# Tuning a helical minibinder against a Chitinophaga ATPase

This site on an AAA family ATPase from Chitinophaga poses a mixed chemical problem. Leucines and isoleucines offer a greasy surface, but arginines stand beside them and the neighbouring loops are rich in aspartate. A binder must cover hydrocarbon while coping with charges of both signs.

The target: MTTVLITGMSGTGKTSTILELQARGFTTADLDSADYSVWADAGTDPDYPDNEVKEGKDWIWDESRVEKLLTADTAELLFVSGCASNMSRFYPYFDYIVLLTAPDHVILDRLASRGSNSYGCTPEEAARVLRLIQTIEPLLRDDADLEIDTGIPGQSTVDVILAYIGVRNF

The starting minibinder, 64 residues in three helices: MPRLTPYEYAERMERALERGNMDEFRRLAQEGMTVFAGDKKAWGRFVALLFRVVMRFFRRFADQ

Predicted structure:
């Protein structure tokens, strides 16, 4: 089974990409959904036994469900989408890792067009989101096989992915 | 001089985000990347914690 991870920071088009793949008849899963993610408590770390455990739960991939999905061999080709703090431990399971990005001005425009009840709707909040993206994206880029700019007008993200992995879309 | 642990960096980065101090957040992230670059175990922990701090903040931003 060929497995493709579609990853990227929030707002880069992961969900719309996976839904379009599903609509075209491919086998898909959204790993950030409740089917594959759980609220997890902070655990202990034997390498740092004296540190304080941070309060709160994190929304991360359920290791047993995700491992089962990626090893089930139920299709010739599987697309999954997601971005979670524990996702790198699953990188060995993927044949392709695709990073979705957008230029700064596109991210700012997308954030400015959101409703007033969403984080990032003011210029100050949008600038904060952009700085977080700038901090994380280099680390994601280091592990990606393909980076796709979702801000290019008229470009189909799905068509670019399918062309890259050599899948003919009849 | 004692170095901060990856967990101490994560705590300070999270506090900076809670206060809206993005310059301090980025300074701490860049400093941690420099400090742990030669220590494979500490580097891996630091990057995982940085990602965790950022993803906690991004939950408010999810739209798809």
């Amino acid at each position: 089974m060929t497995t493709v991870l579609i990853t990227g920071m929030s707002g880069t088009g992961k969900t719309s990409t996976i839904l379009e793949l599903q609509a075209r008849g491919f086998t898909t899963a959204d790993l950030d959904s409740a089917d594959y993610s759980v609220w997890a408590d902070a655990g202990t770390d034997p390498d740092y036994p004296d540190n304080e455990v941070k309060e709160g739960k994190d929304w991360i991939w359920d290791e047993s469900r995700v491992e089962k999905l990626l090893t089930a061999d139920t299709a010739e080709l599987l697309f999954v989408s997601g971005c979670a703090s524990n996702m790198s431990r699953f990188y060995p399971y993927f044949d392709y890792i695709v990073l979705l990005t957008a230029p700064d001005h596109v991210i700012l425009d997308r954030l400015a067009s959101r409703g007033s009840n969403s984080y990032g709707c003011t210029p100050e909040e949008a600038a904060r989101v952009l700085r977080l993206i700038q901090t994380i994206e280099p680390l994601l880029r280091d592990d990606a096989d393909l980076e796709i700019d979702t801000g290019i007008p008229g470009q189909s993200t799905v068509d670019v992915i399918l062309a890259y992995i050599g899948v003919r879309n009849f | 001089m004692p170095r901060l642990t990856p967990y101490e960096y994560a705590e300070r980065m999270e506090r900076a985000l809670e206060r809206g101090n993005m310059d301090e957040f980025r300074r701490l992230a860049q400093e941690g990347m420099t400090v742990f670059a030669g220590d494979k175990k500490a580097w891996g922990r630091f990057v995982a914690l940085l990602f965790r701090v950022v993803m906690r903040f991004f939950r408010r931003f999810a739209d798809q």

All structures and binding effects described here were computed, not measured. At each step, mutations were made in the current lead and compared against it.

## Step 1: E11R/M55L

E11R/M55L was predicted to strengthen binding. In the binder's first helix, Glu11 had sat near the target's Glu52, and Arg11 removed that like-charge pairing without finding a steady partner. In the third helix, Met55 had only grazed the target's Cys83 and Ser85, whereas Leu55 settled against Ala84. Less repulsion, a snugger fit or both may have helped. This became the current lead.

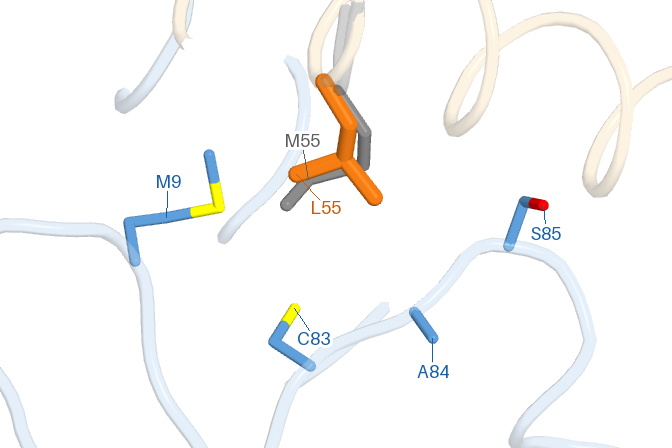
M55L beside target Met9, Cys83, Ala84 and Ser85, with the old side chain gray, the new one orange and target residues blue. Throughout, dashed lines are the polar contacts of just the one model drawn; the discussion ignores those that don't recur across predictions.

## Step 2: Y7E/R56N

With Y7E/R56N, the modelled complex formed less readily. The binder's Tyr7 had hydrogen-bonded to target Asp45 and leaned on Tyr48 and Asn51. Glu7 instead put a negative charge near target Asp50, and the binder's Thr5 and Pro6 lost hold of Tyr48. Asn56 also gave up Arg56's salt bridge to target Asp58. Both mutations plausibly suited these acidic loops poorly.

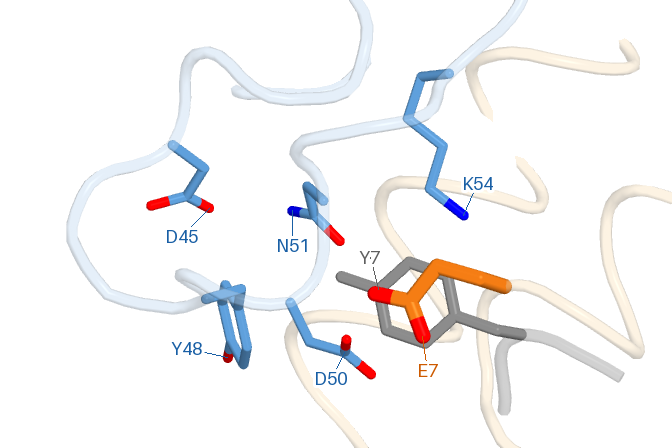
Y7E with target Asp45, Tyr48, Asp50 and Asn51.

## Step 3: L55I/R59V

Within the binder, L55I/R59V decreased predicted affinity. Ile55 kept target Ala84 and added Ser85. Arg59 had lain against the target's Trp39 and Trp59, but the shorter Val59 reached only Trp39. Arginine pairs well with aromatic rings, so that loss may have mattered, though the binder's Phe58 also slipped off target Tyr119 and Ile133.

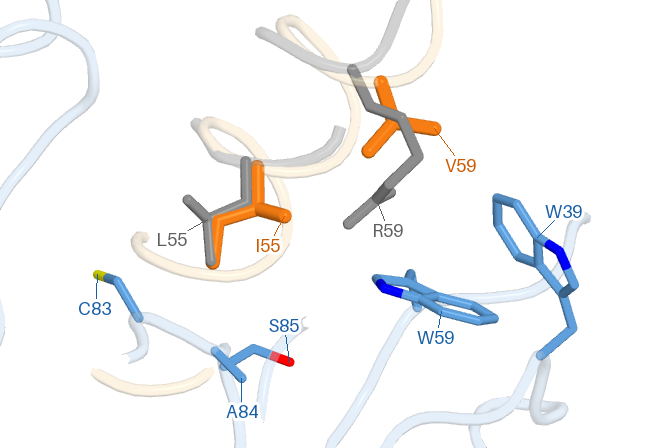
L55I and R59V with target Trp39, Trp59, Ala84 and Ser85.

## Step 4: F25T/R52D

At first pass, F25T/R52D seemed to hurt predicted binding. Phe25, in the binder's second helix, had covered target Leu132 and Thr135, while the small, polar Thr25 only brushed Leu132. Asp52 gained a hydrogen bond to target Ser85 but turned Arg52's salt bridge with Asp58 into a meeting of like charges. Either could explain the decline.

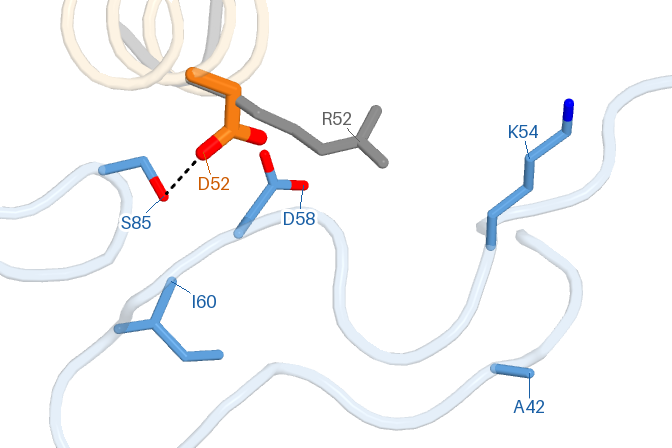
R52D with target Asp58 and Ser85.

## Step 5: R26E/R52M

Under R26E/R52M, interaction with the target was predicted to be strongly disfavoured. The binder's Arg26 had hydrogen-bonded to target Gln134 while lying beside the like-charged Arg131. Glutamate might suit that neighbour, but Met52 could not replace Arg52's salt bridge to target Asp58. The variant could not be placed reliably, so its contacts are unknown.

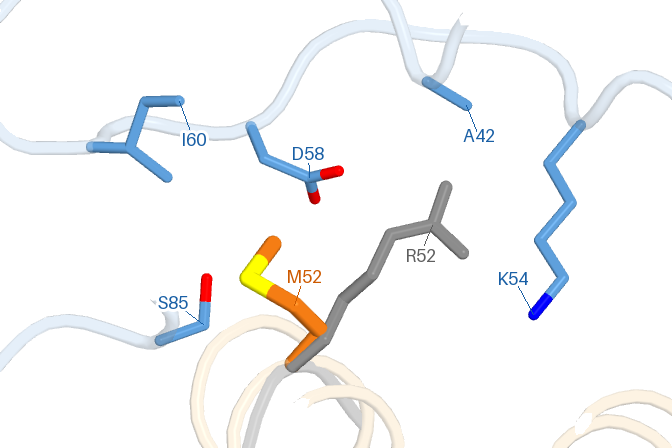
R52M near target Asp58 and Ser85, with the variant laid onto the earlier design's pose.

## Step 6: R11L/L55R

In mutant R11L/L55R, predicted binding was greatly diminished. The binder's Arg11 had no steady partner to lose, but Leu55 had nestled against target Ala84, where a long, charged arginine may be hard to accommodate. With no trustworthy model of the complex, that remains a guess.

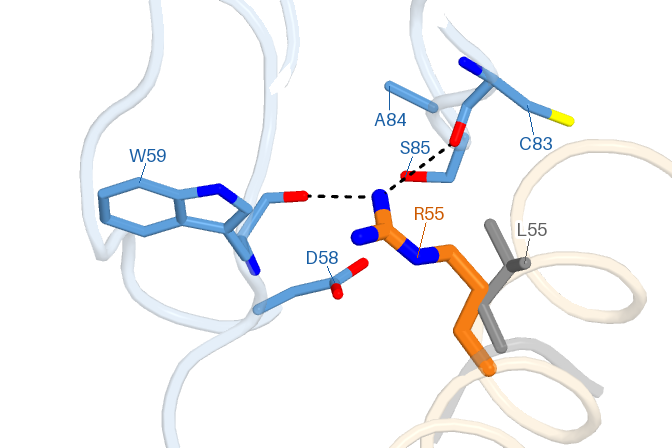
L55R with target Cys83, Ala84 and Ser85.

## Step 7: Y7E/R26E

Y7E/R26E was predicted to leave binding about unchanged. Glu7 again abandoned the tyrosine's contacts with target Asp45, Tyr48 and Asn51. Glu26, however, formed a salt bridge with target Arg131, where Arg26 had presented a like charge. A gain may have cancelled a loss, and the current lead stayed.

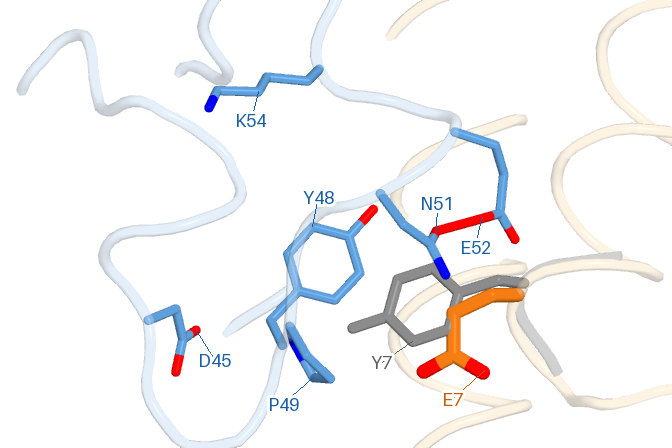
Y7E with target Asp45, Tyr48 and Asn51.

## Step 8: F25V/Q64Y

Upon F25V/Q64Y, the complex was expected to form less readily. Val25, like threonine before it, hardly reached target Leu132 and lost Thr135. At the binder's tail, Gln64 had only skimmed target Ser118, and Tyr64 found no lasting partner. Since valine is nonpolar, the two substitutions at position 25 suggest that size matters there as well as greasiness.

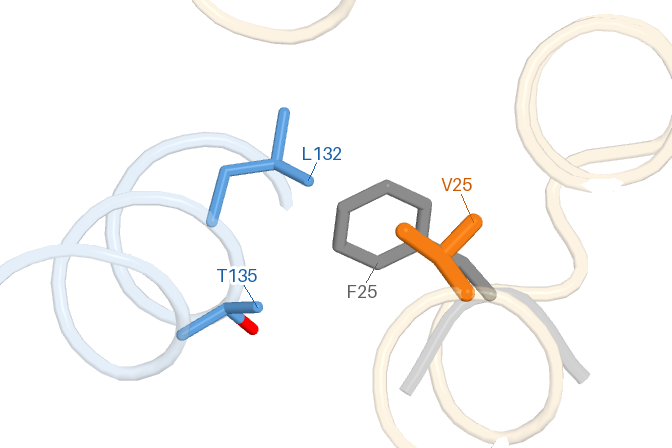
F25V with target Leu132 and Thr135.

## Step 9: R59E/F61L

R59E/F61L lowered the binder's computed affinity. Leu61 still touched target Tyr119, as Phe61 had. Glu59 kept target Trp39 but lost Trp59, echoing the valine of step 3. That hints that arginine's reach across both rings was useful, although neither variant isolated it.

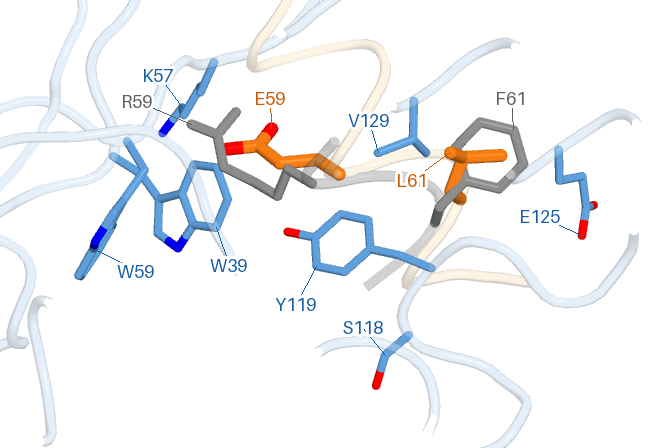
R59E and F61L with target Trp39, Trp59 and Tyr119.

## Step 10: Y7H/V54M

Y7H/V54M seemed, by prediction, to hurt binding badly. Histidine is shorter than the Tyr7 that had reached target Asp45. The binder's Val54 had fitted against target Leu132 and Ile136, where a longer methionine might crowd the interface. No dependable binding geometry emerged to test either idea.

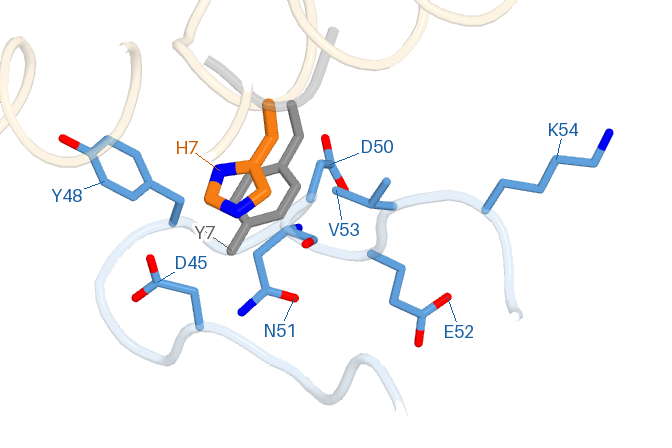
Y7H with target Asp45, Tyr48 and Asn51.

## Step 11: G20D/R26E

Under G20D/R26E, the modelled interaction was favoured. Gly20, in the loop after the binder's first helix, had scarcely met target Arg128, and Asp20 now formed a salt bridge with it. Glu26 traded the arginine's hydrogen bond to target Gln134 for a salt bridge with Arg131. Matching both arginines with acids probably drove the gain, and this became the current lead.

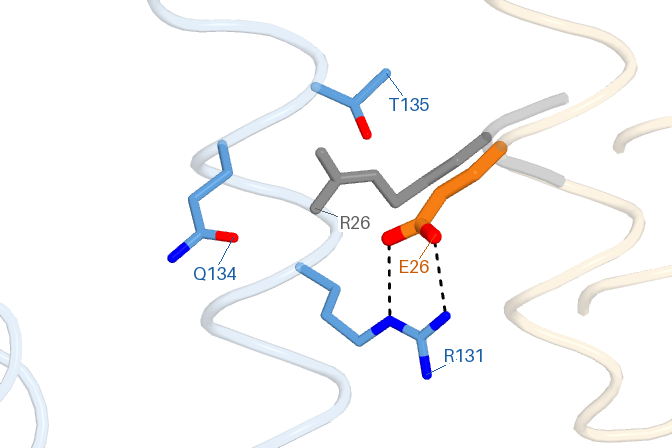
R26E with target Arg131, Gln134 and Thr135.

## Step 12: R15Q/F61T

In mutant R15Q/F61T, predicted binding was roughly preserved. Neither arginine nor glutamine at binder position 15 engaged the target steadily. Thr61 maintained Phe61's contact with target Tyr119, which apparently did not require a ring. The current lead was retained.

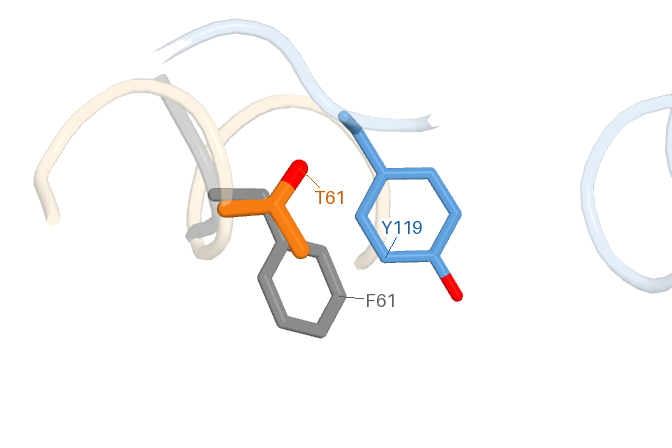
F61T with target Tyr119.

## Step 13: R15Q/R52M

R15Q/R52M was predicted to weaken binding sharply. Gln15 again made no steady contact. Met52 lay against target Asp58 and Ser85 but lacked the arginine's salt bridge. Since R15Q had just been tolerated, R52M was the likelier cause, consistent with step 5. Charge alone does not explain why the Asp52 variant had suffered less, though its hydrogen bond to Ser85 may have helped.

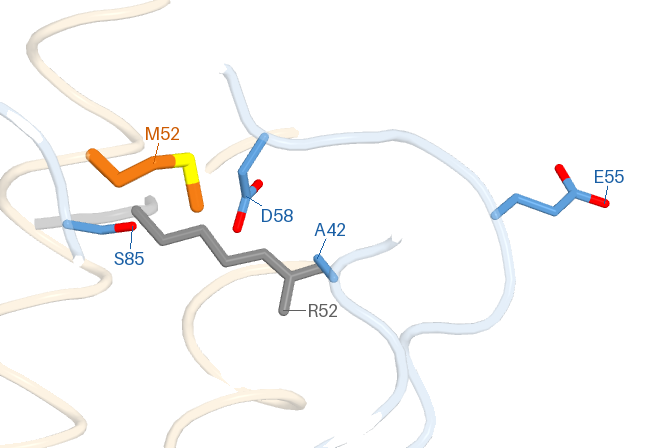
R52M with target Asp58 and Ser85.

## Step 14: R15Q/F51I

With R15Q/F51I, the modelled complex formed about as readily. Gln15 remained unengaged. Ile51 kept target Ser85 and Ile136 but gave up Phe51's contacts with Met87, Leu139 and Leu140. The contacts do not explain why this cost so little, and the current lead stood.

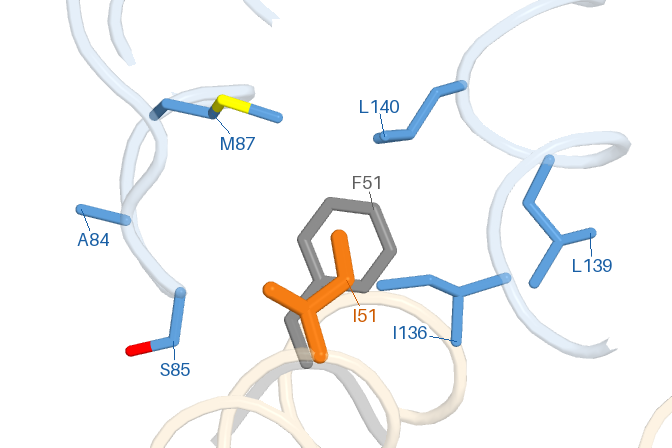
F51I with target Ser85, Met87, Ile136, Leu139 and Leu140.

## Step 15: R56Y/F61Y

R56Y/F61Y increased predicted affinity. Arg56 had formed a salt bridge with target Asp58 and a hydrogen bond to the Glu55 backbone, while Tyr56 rested against Lys57 instead. Tyr61 left Phe61's partner, target Tyr119, for Arg128, Val129 and Leu132.

The binder's third helix also changed its other contacts: Leu55 gained target Met9 and Phe58 gained Ser10 and Ile133, while Phe57 lost Tyr119, and both phenylalanines lost Leu132. Tyrosine can lie along the hydrocarbon stems of lysine and arginine while tolerating water, which may have suited this arrangement. Neither mutation can be credited alone, and both entered the current lead.

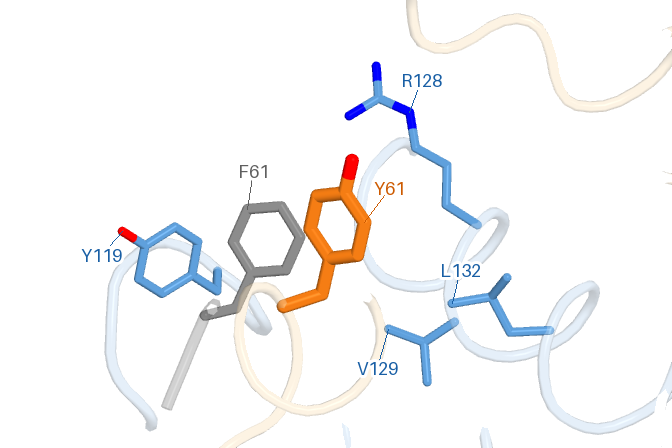
F61Y with target Tyr119, Arg128, Val129 and Leu132, the old binder laid onto the new pose.

## Step 16: R15Q/F51I

On this new background, R15Q/F51I seemed neutral for predicted binding. Gln15 still had no steady partner, and Ile51 again held target Ser85 and Ile136 while releasing Leu139 and Leu140. A smaller hydrophobic side chain apparently sufficed, but offered no reason to change the current lead.

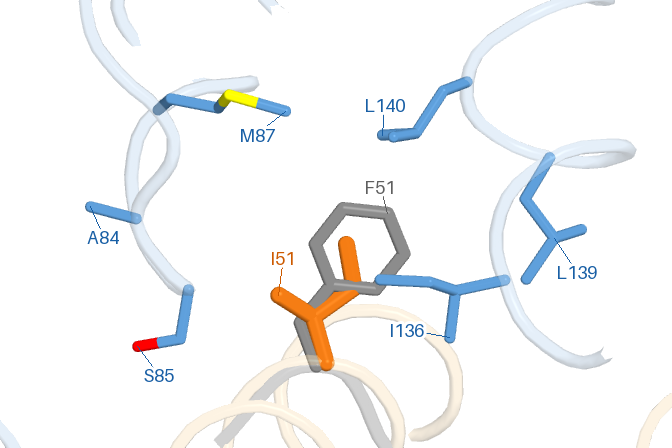
F51I with target Ser85, Ile136, Leu139 and Leu140.

## The resulting design

The best design came from step 15 and carried E11R/G20D/R26E/M55L/R56Y/F61Y. It was predicted to bind far better than the start, with a confidently modelled interface.

Its sequence: MPRLTPYEYARRMERALERDNMDEFERLAQEGMTVFAGDKKAWGRFVALLFRVVLYFFRRYADQ

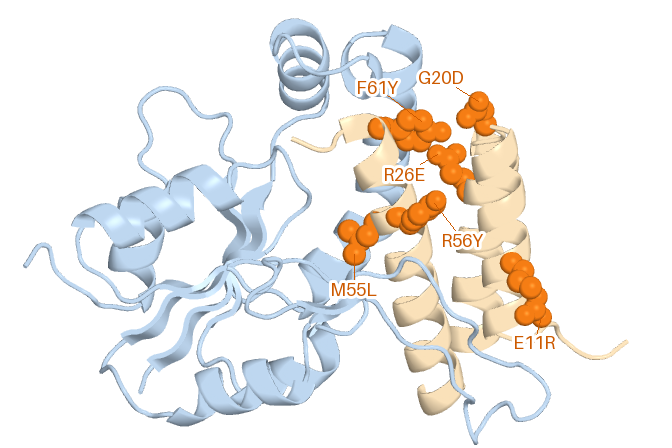
The final complex, with the target pale blue, the binder pale orange and side chains that differ from the start as orange spheres.

## What this target wants

The predictions favour a hydrophobic centre over the target's Val129, Leu132, Ile133, Ile136 and Leu139. The binder supplied it with a large ring at Phe25, a compact Val54, and Leu17, Trp43, Leu50 and Phe58, the last four never varied. Position 51 accepted phenylalanine or isoleucine, and leucine suited position 55 beside target Ala84.

Around that centre, the predictions favour acids at binder positions 20 and 26, facing target Arg128 and Arg131, and tyrosines at 56 and 61. The acidic loops appear best met by the binder's Tyr7, Arg11 and Arg52, although Arg52 touched target Asp58 without a salt bridge in the final model. Arg59 also looks worth keeping, while position 15 seems tolerant.

Because mutations came in pairs, the cautions are inferences. The predictions argue against shrinking the binder's Phe25, lengthening Val54, putting a charge at position 55, placing acids beside the target's aspartates and, most consistently, replacing Arg52.